Biochemist: What surface does this nanobody cover on its target, a reverse transcriptase-like protein?

The target sequence is: MRLVLYADGAARGNPGPAGAGAVLYDEKGKLLAELAHPLGRATNNVAEYSALILGLEEAKRRGATAVDVRMDSLLVVQQMRGLWRIKHPGLVPLALRAGQLLASFPEREIHHVPREENSAADELSNRAIDEGEITA

The starting nanobody is: QVQLQESGGGLVQPGGSLRLSCAASGFDVQDYTMSWVRQAPGEGREWVSDIIWFVLITFYADSVKGRFTIARDNVKNTLYLLMDSLKSDDTAVYYCARVDAPDEEGEPPGRHWGQGTQVTVSS

This is the structural model for those sequences.
């Protein structure tokens, strides 16, 4: 089963109130899941990695054997491709977890997409921030 | 001094198989993202496959998925490309490369290239 994952992290401040958003589709474009998870205070890049992990964990729970990840974070995409180093200590454990999840799928892809193509995940990440602020 | 030496190319019939090797010296292959890239006559270089250093994941171009396998042997310090079900469109010079990921975000990665090995797929 191949799933398409759109992921986005948002932070209001760097660091600031942050949230992770992820959307899963099947390969025909059918919506399977919308995920929103508040992160408390985090940097933008921590939120982006957290969103990737959130989506990959759900794809794994659903039994996906192939995952096509799409994100508007060039940093995350390039770091997951081994093309940029991961030098910030706060990102290292997140990148290792995301990489372990990606490696666990028999087939995987990760691609950068323009921000306007990631609006559903962006809305969920911002919803997560708003919901986290209400419950706090 | 970083050196990469490809071998294992040759003439093969469509549907055939080849194993390319890339012997590395001056560094350990397990510490770097390594790539195979190919260049057909009169064309630019086309990325084929990567193997990522820090989590042992692999990526493939759509044109080779299911037919090619990238692997490395840390004891022999050698990168491999196992090619099955070869097609005439796979005819190219194949290069291995070490990716030198920059410390600064936004800079393009550097690469150390091998000399290449010719693969020719013809009847």
């Amino acid at each position: 089963m191949r799933l398409v994952l759109y992921a986005d992290g948002a932070a209001r401040g760097n660091p600031g109130p942050a949230g992770a958003g992820a959307v899963l589709y099947d390969e025909k474009g059918k919506l399977l899941a919308e995920l929103a998870h508040p992160l408390g205070r985090a940097t933008n890049n921590v939120a982006e990695y957290s969103a990737l992990i959130l989506g990959l964990e759900e794809a794994k729970r659903r039994g996906a054997t192939a995952v096509d990840v799409r994100m508007d974070s060039l940093l995350v995409v390039q770091q997951m491709r081994g093309l940029w180093r991961i030098k910030h200590p706060g990102l290292v454990p997140l990148a290792l977890r995301a990489g372990q999840l990606l490696a666990s799928f028999p087939e995987r892809e990760i691609h950068h997409v323009p921000r306007e193509e990631n609006s559903a995940a962006d809305e969920l990440s911002n919803r997560a921030i708003d919901e986290g602020e209400i419950t706090a | 001094q970083v050196q990469l030496q490809e071998s294992g190319g040759g003439l093969v019939q469509p549907g055939g198989s080849l194993r390319l090797s890339c012997a590395a010296s001056g560094f350990d292959v397990q510490d770097y993202t390594m790539s195979w890239v190919r260049q057909a006559p009169g064309e630019g270089r086309e990325w084929v496959s990567d193997i990522i250093w820090f989590v042992l994941i692999t990526f493939y171009a759509d044109s080779v998925k299911g037919r090619f396998t990238i692997a490395r042997d840390n004891v022999k310090n050698t990168l491999y490309l196992l090619m099955d079900s070869l097609k005439s469109d796979d005819t190219a010079v194949y290069y291995c490369a070490r990716v030198d990921a920059p410390d600064e975000e936004g800079e393009p990665p550097g690469r150390h290239w091998g000399q290449g090995t010719q693969v020719t797929v013809s009847s």

Structural biologist: It covers a loop, the neighboring helices and a short stretch of strand. All structures here are computer-generated, and the effects on binding are estimated from them rather than measured. Numbering runs sequentially along each chain, without an antibody scheme.

Biochemist: The starting nanobody is our baseline. Its I52, in CDR2, rests against target R81 and G82, and E105, in CDR3, against target W84. Is I52P with E105N predicted to be better, worse or equivalent?

Structural biologist: Far worse, with no reliable pose. Proline may distort CDR2, but the two mutations' effects can't be separated.

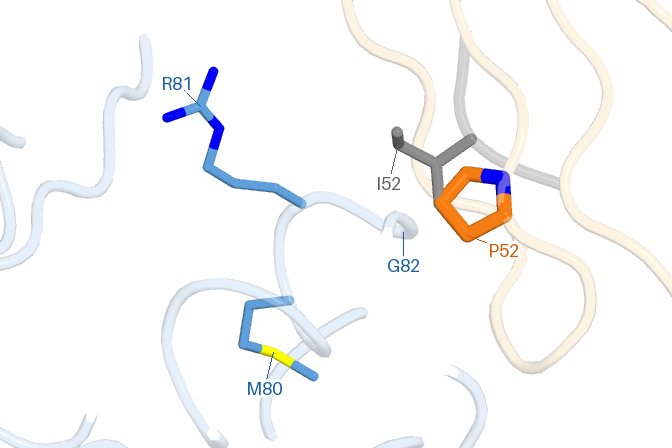
I52P beside target M80, R81 and G82, with the old side chain gray, the new one orange and target residues blue. In every panel, a dashed line is a polar contact in that particular model; the text goes by what most predictions agree on, which may be fewer bonds.

Biochemist: G106 in CDR3 just grazes target W84. Does G106S weaken predicted binding?

Structural biologist: No, it is about unchanged, so the baseline stays. Serine finds no lasting contact, and binder I57 loses target A103. Position 106 seems peripheral.

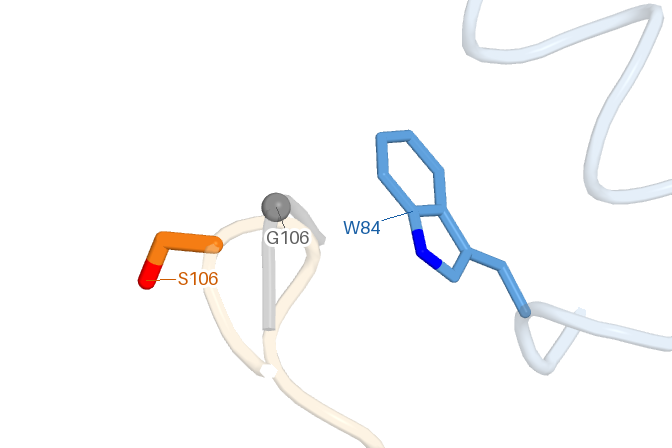
G106S near target W84.

Biochemist: P102 in CDR3 lies against target W84. Which way does P102E shift predicted affinity?

Structural biologist: Downward, and the pose becomes uncertain. A flexible, charged glutamate is probably a poor substitute for a compact nonpolar ring beside tryptophan.

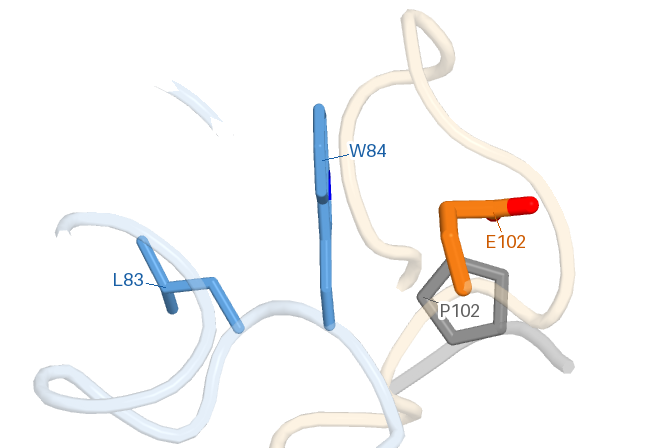
P102E with target L83 and W84.

Biochemist: A101 in CDR3 touches target L83 and W84 and makes a backbone hydrogen bond to R85. How does A101G fare with E105P, at another W84 contact?

Structural biologist: It is predicted to bind worse and has no dependable placement. Glycine could loosen the loop or proline could kink it.

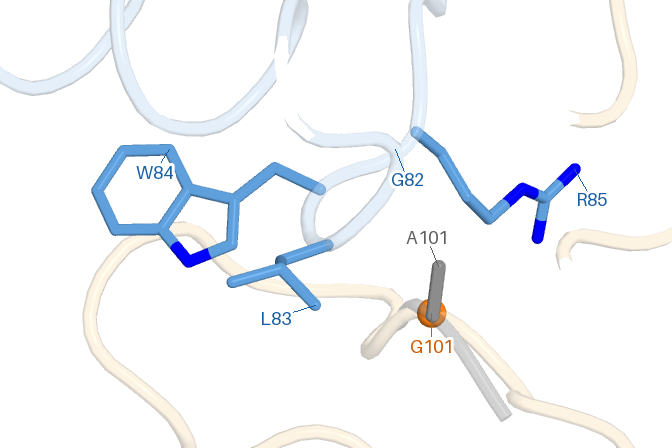
A101G with target G82, L83, W84 and R85.

Biochemist: In CDR2, F54 meets target M80 and I86, while F59 lies across target R81, R108, E109 and I110. Should F54W with F59E weaken binding?

Structural biologist: Yes, the prediction is much weaker, without a trustworthy pose. Tryptophan may be too bulky, while glutamate gives up aromatic packing and brings negative charge near target E109.

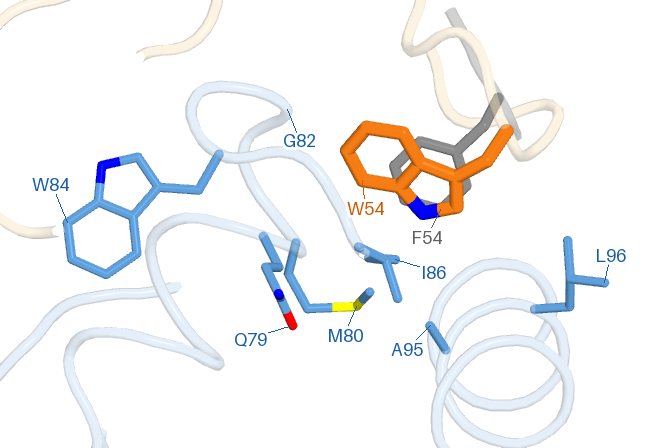
F54W among target M80, I86, A95 and L96.

Biochemist: D50 in CDR2 forms a salt bridge with target R81. Binder A101 and P102 contact target W84, which E107 only brushes. Where do D50W, A101R, P102R and E107D together send affinity?

Structural biologist: Sharply down, in the prediction, with no clear pose. Removing the salt bridge and adding arginines near an already basic loop could both contribute.

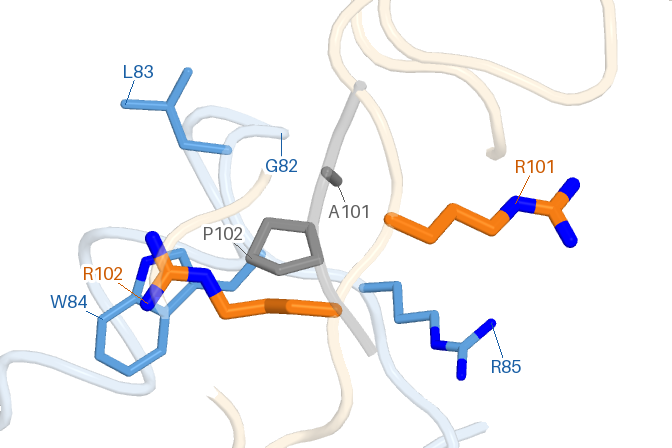
A101R and P102R with target G82 through R85.

Biochemist: What about F59K alone, replacing the ring that spans target R81 and the strand?

Structural biologist: A far worse predicted binder, whose placement is unresolved. Variants with either charge here fare badly, which suggests that the broad aromatic face matters.

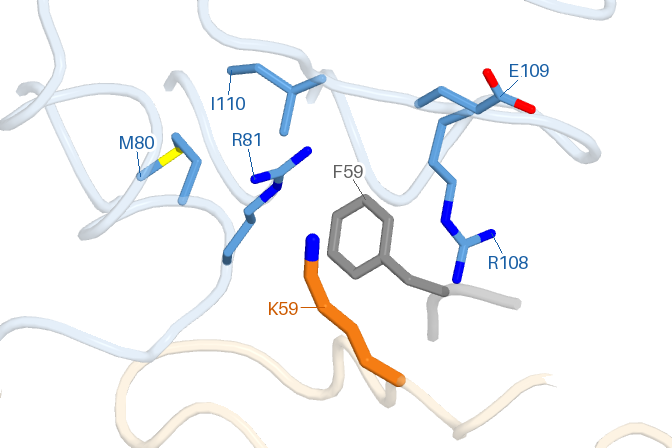
F59K with target R81, R108, E109 and I110.

Biochemist: T33 in CDR1 hydrogen-bonds to the backbone of target G82, and T58 in CDR2 to target R108. Binder I52 sits against target R81 and G82, and R111 in CDR3 skims target L83. Do T33I, I52F, T58V and R111Y weaken binding?

Structural biologist: Yes, modelled binding is far weaker, and no convincing pose emerges. Losing both threonine hydroxyls may cost hydrogen bonds, and phenylalanine may crowd the target loop.

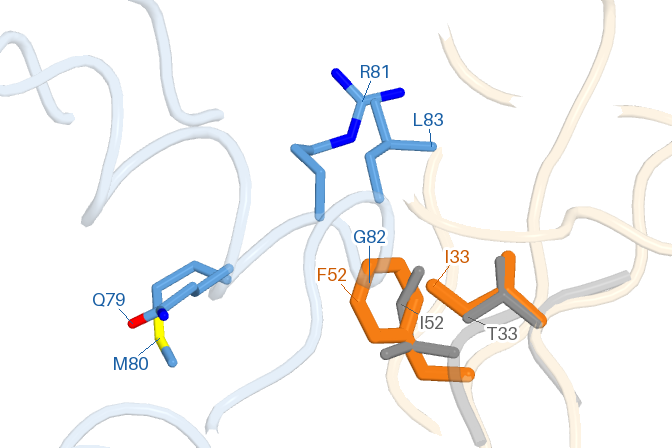
I52F and T33I, laid onto the earlier design's pose, with target Q79 through L83.

Biochemist: Suppose those G82, R81 and R108 contacts instead take T33V, I52D and T58V, with E107D at the fringe of target W84. Which direction then?

Structural biologist: Predicted affinity drops steeply, again with an uncertain pose. The same hydroxyls disappear, and burying aspartate could be costly, though no single cause is isolated.

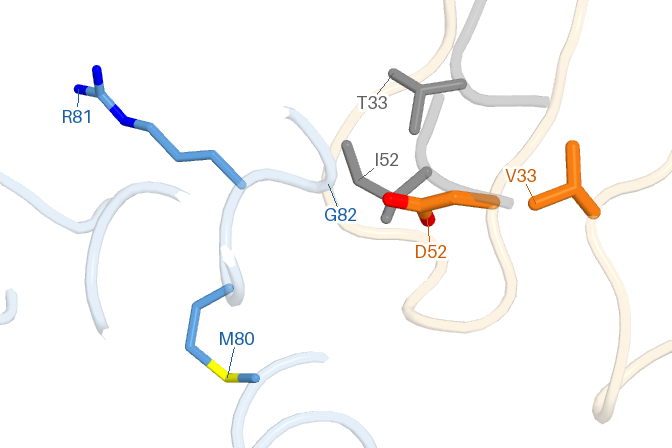
I52D and T33V with target M80, R81 and G82.

Biochemist: Binder F54 contacts target M80 and I86, and its neighbor V55 touches G99 on a target helix. Is F54L with V55D better, worse or equivalent?

Structural biologist: Worse, as computed, and it can't be placed reliably. This largely nonpolar patch may be poorly served by a smaller side chain, a new charge or both.

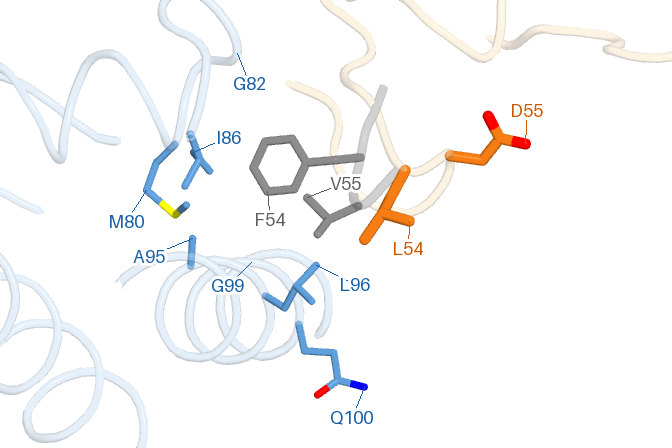
F54L and V55D with target M80, I86, L96 and G99.

Biochemist: Does I52T alone, at the contact with target R81 and G82, make a weaker binder?

Structural biologist: No, a much stronger one is predicted, and it becomes the baseline. T52 keeps the contact with target R81 but not G82, and binder I57 loses target A103. Those contacts don't explain the gain. Perhaps a smaller, uncharged polar residue that keeps isoleucine's branching fits this loop better.

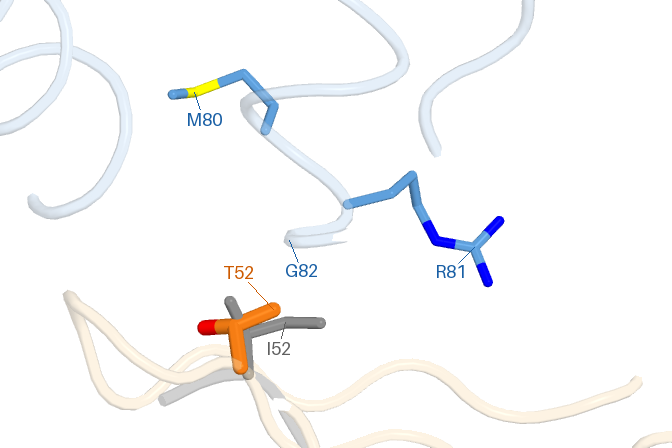
I52T with target M80, R81 and G82.

Biochemist: In this baseline, I57 in CDR2 nestles against target G99 and R108. Which way does I57Q move affinity?

Structural biologist: It is expected to fall a long way, and the pose is no longer clear. Glutamine's polar amide probably can't replace isoleucine's hydrophobic packing.

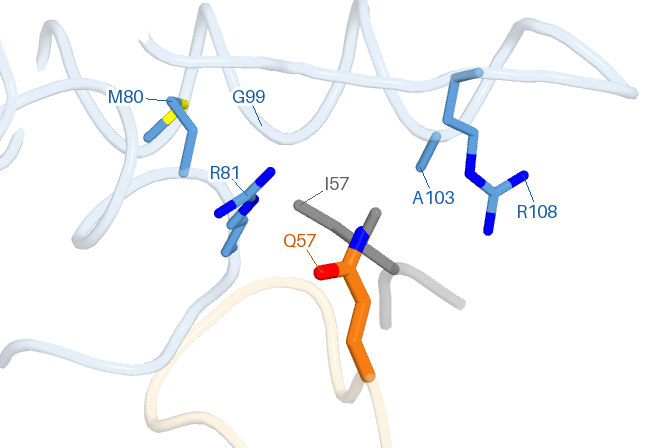
I57Q with target M80, G99, A103 and R108.

Biochemist: How does I57V at that same contact compare, paired with E105G? Binder E105 now touches target L75 and W84.

Structural biologist: Predicted binding is worse. V57 keeps both partners, while G105 hardly reaches W84. Binder D103 gains target K87, and E104 picks up L75 and W84. Valine may fill its space less well, but either mutation could be responsible.

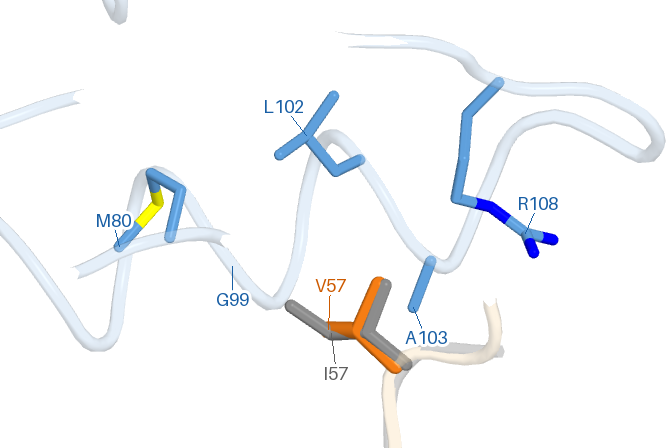
I57V with target G99, L102, A103 and R108.

Biochemist: L56 in CDR2 only brushes target A103, as G106 does target W84. Does L56G with G106V weaken binding?

Structural biologist: No, modelled binding is stronger, and both join I52T in the baseline. G56 has no stable contact, and V106 still just grazes W84. Binder T52 gains target G82, D103 gains K87, and F54 trades A95 for Q79. The benefit may be indirect, through how the loops settle.

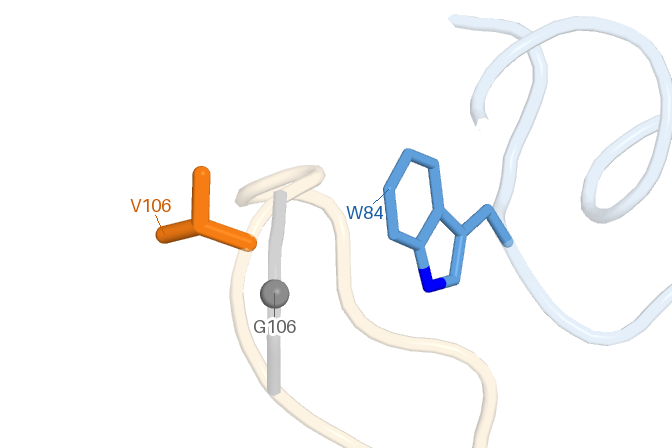
G106V near target W84.

Biochemist: Q30 in CDR1 has no regular partner. Binder P102 and E105 lean on target W84, V106 skims it, and P102 shares a backbone hydrogen bond with target R85. Where do Q30S, P102V, E105G and V106E take affinity?

Structural biologist: Upward, by prediction, so all four enter the baseline. V102 makes backbone hydrogen bonds with target L83 and R85, while S30, G105 and E106 make no persistent contacts. Binder E104 gains target W84, A101 loses L83, and F54 exchanges Q79 for A95 and L96. Valine has the backbone NH that proline lacks, which plausibly improves pairing with the target loop, although the credit belongs to the group.

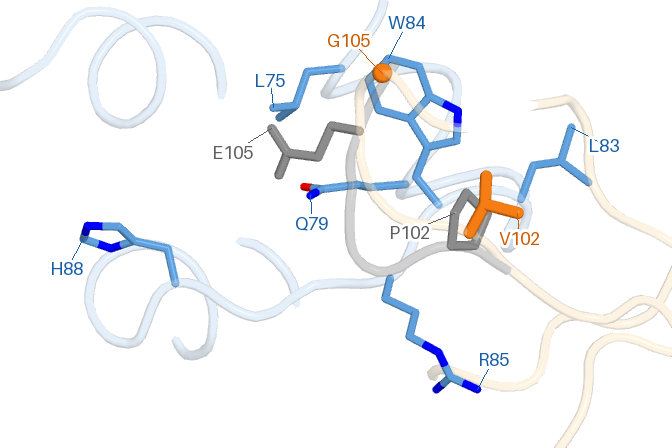
P102V and E105G with target L75, L83, W84 and R85.

Biochemist: Binder F54 now sits among target I86, A95 and L96. Is F54S better, worse or equivalent?

Structural biologist: It is a worse predicted binder, so F54 stays. Serine holds no steady contact, binder T52 and W53 lose target G82, and V55 loses G99. The ring apparently helps seat its CDR2 neighbors.

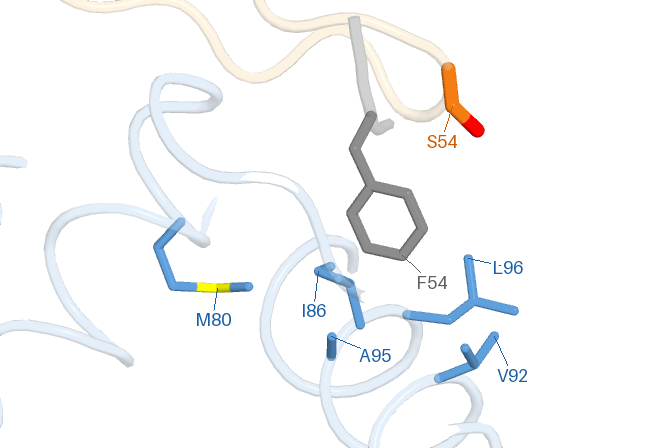
F54S with target M80, I86, V92, A95 and L96.

Biochemist: Which design ranks best overall?

Structural biologist: The one carrying Q30S, I52T, L56G, P102V, E105G and G106E relative to the start. It is predicted to bind far better, with a confidently modelled interface.

Its sequence is: QVQLQESGGGLVQPGGSLRLSCAASGFDVSDYTMSWVRQAPGEGREWVSDITWFVGITFYADSVKGRFTIARDNVKNTLYLLMDSLKSDDTAVYYCARVDAVDEGEEPPGRHWGQGTQVTVSS

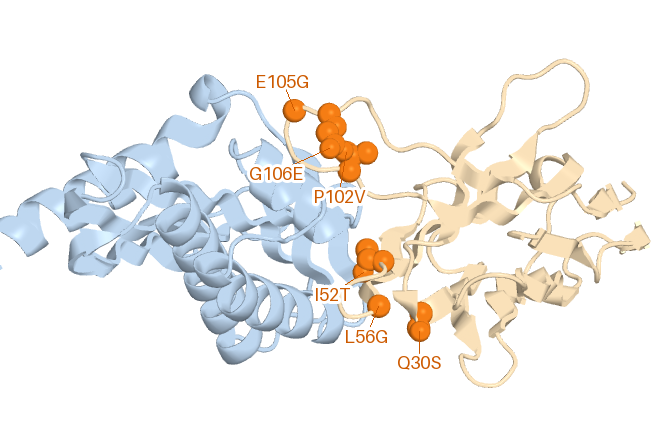
The final complex, with the target pale blue, the binder pale orange and side chains that differ from the start as orange spheres.

Biochemist: So what does this target want from a binder?

Structural biologist: In CDR2, the predictions favor a small, neutral threonine at 52 beside target R81 and G82, phenylalanine at 54 on the hydrophobic patch, isoleucine at 57 against target G99 and R108, and phenylalanine at 59 across the strand. Single mutations support each of these.

They also favor keeping the hydrogen-bonding T33 and T58 and the acidic D50 opposite target R81, though these change only in combinations. In CDR3, the favored design has a small A101, backbone pairing through V102, a salt bridge from D103 to target K87, and E104 against target W84. Position 106 looks tolerant.

The changes to avoid are polar or charged replacements at 54, 57 and 59, and glutamate at 102. Less certainly, the predictions also argue against proline, bulk or charge at 52, aspartate at 55, and arginines facing the target's basic loop.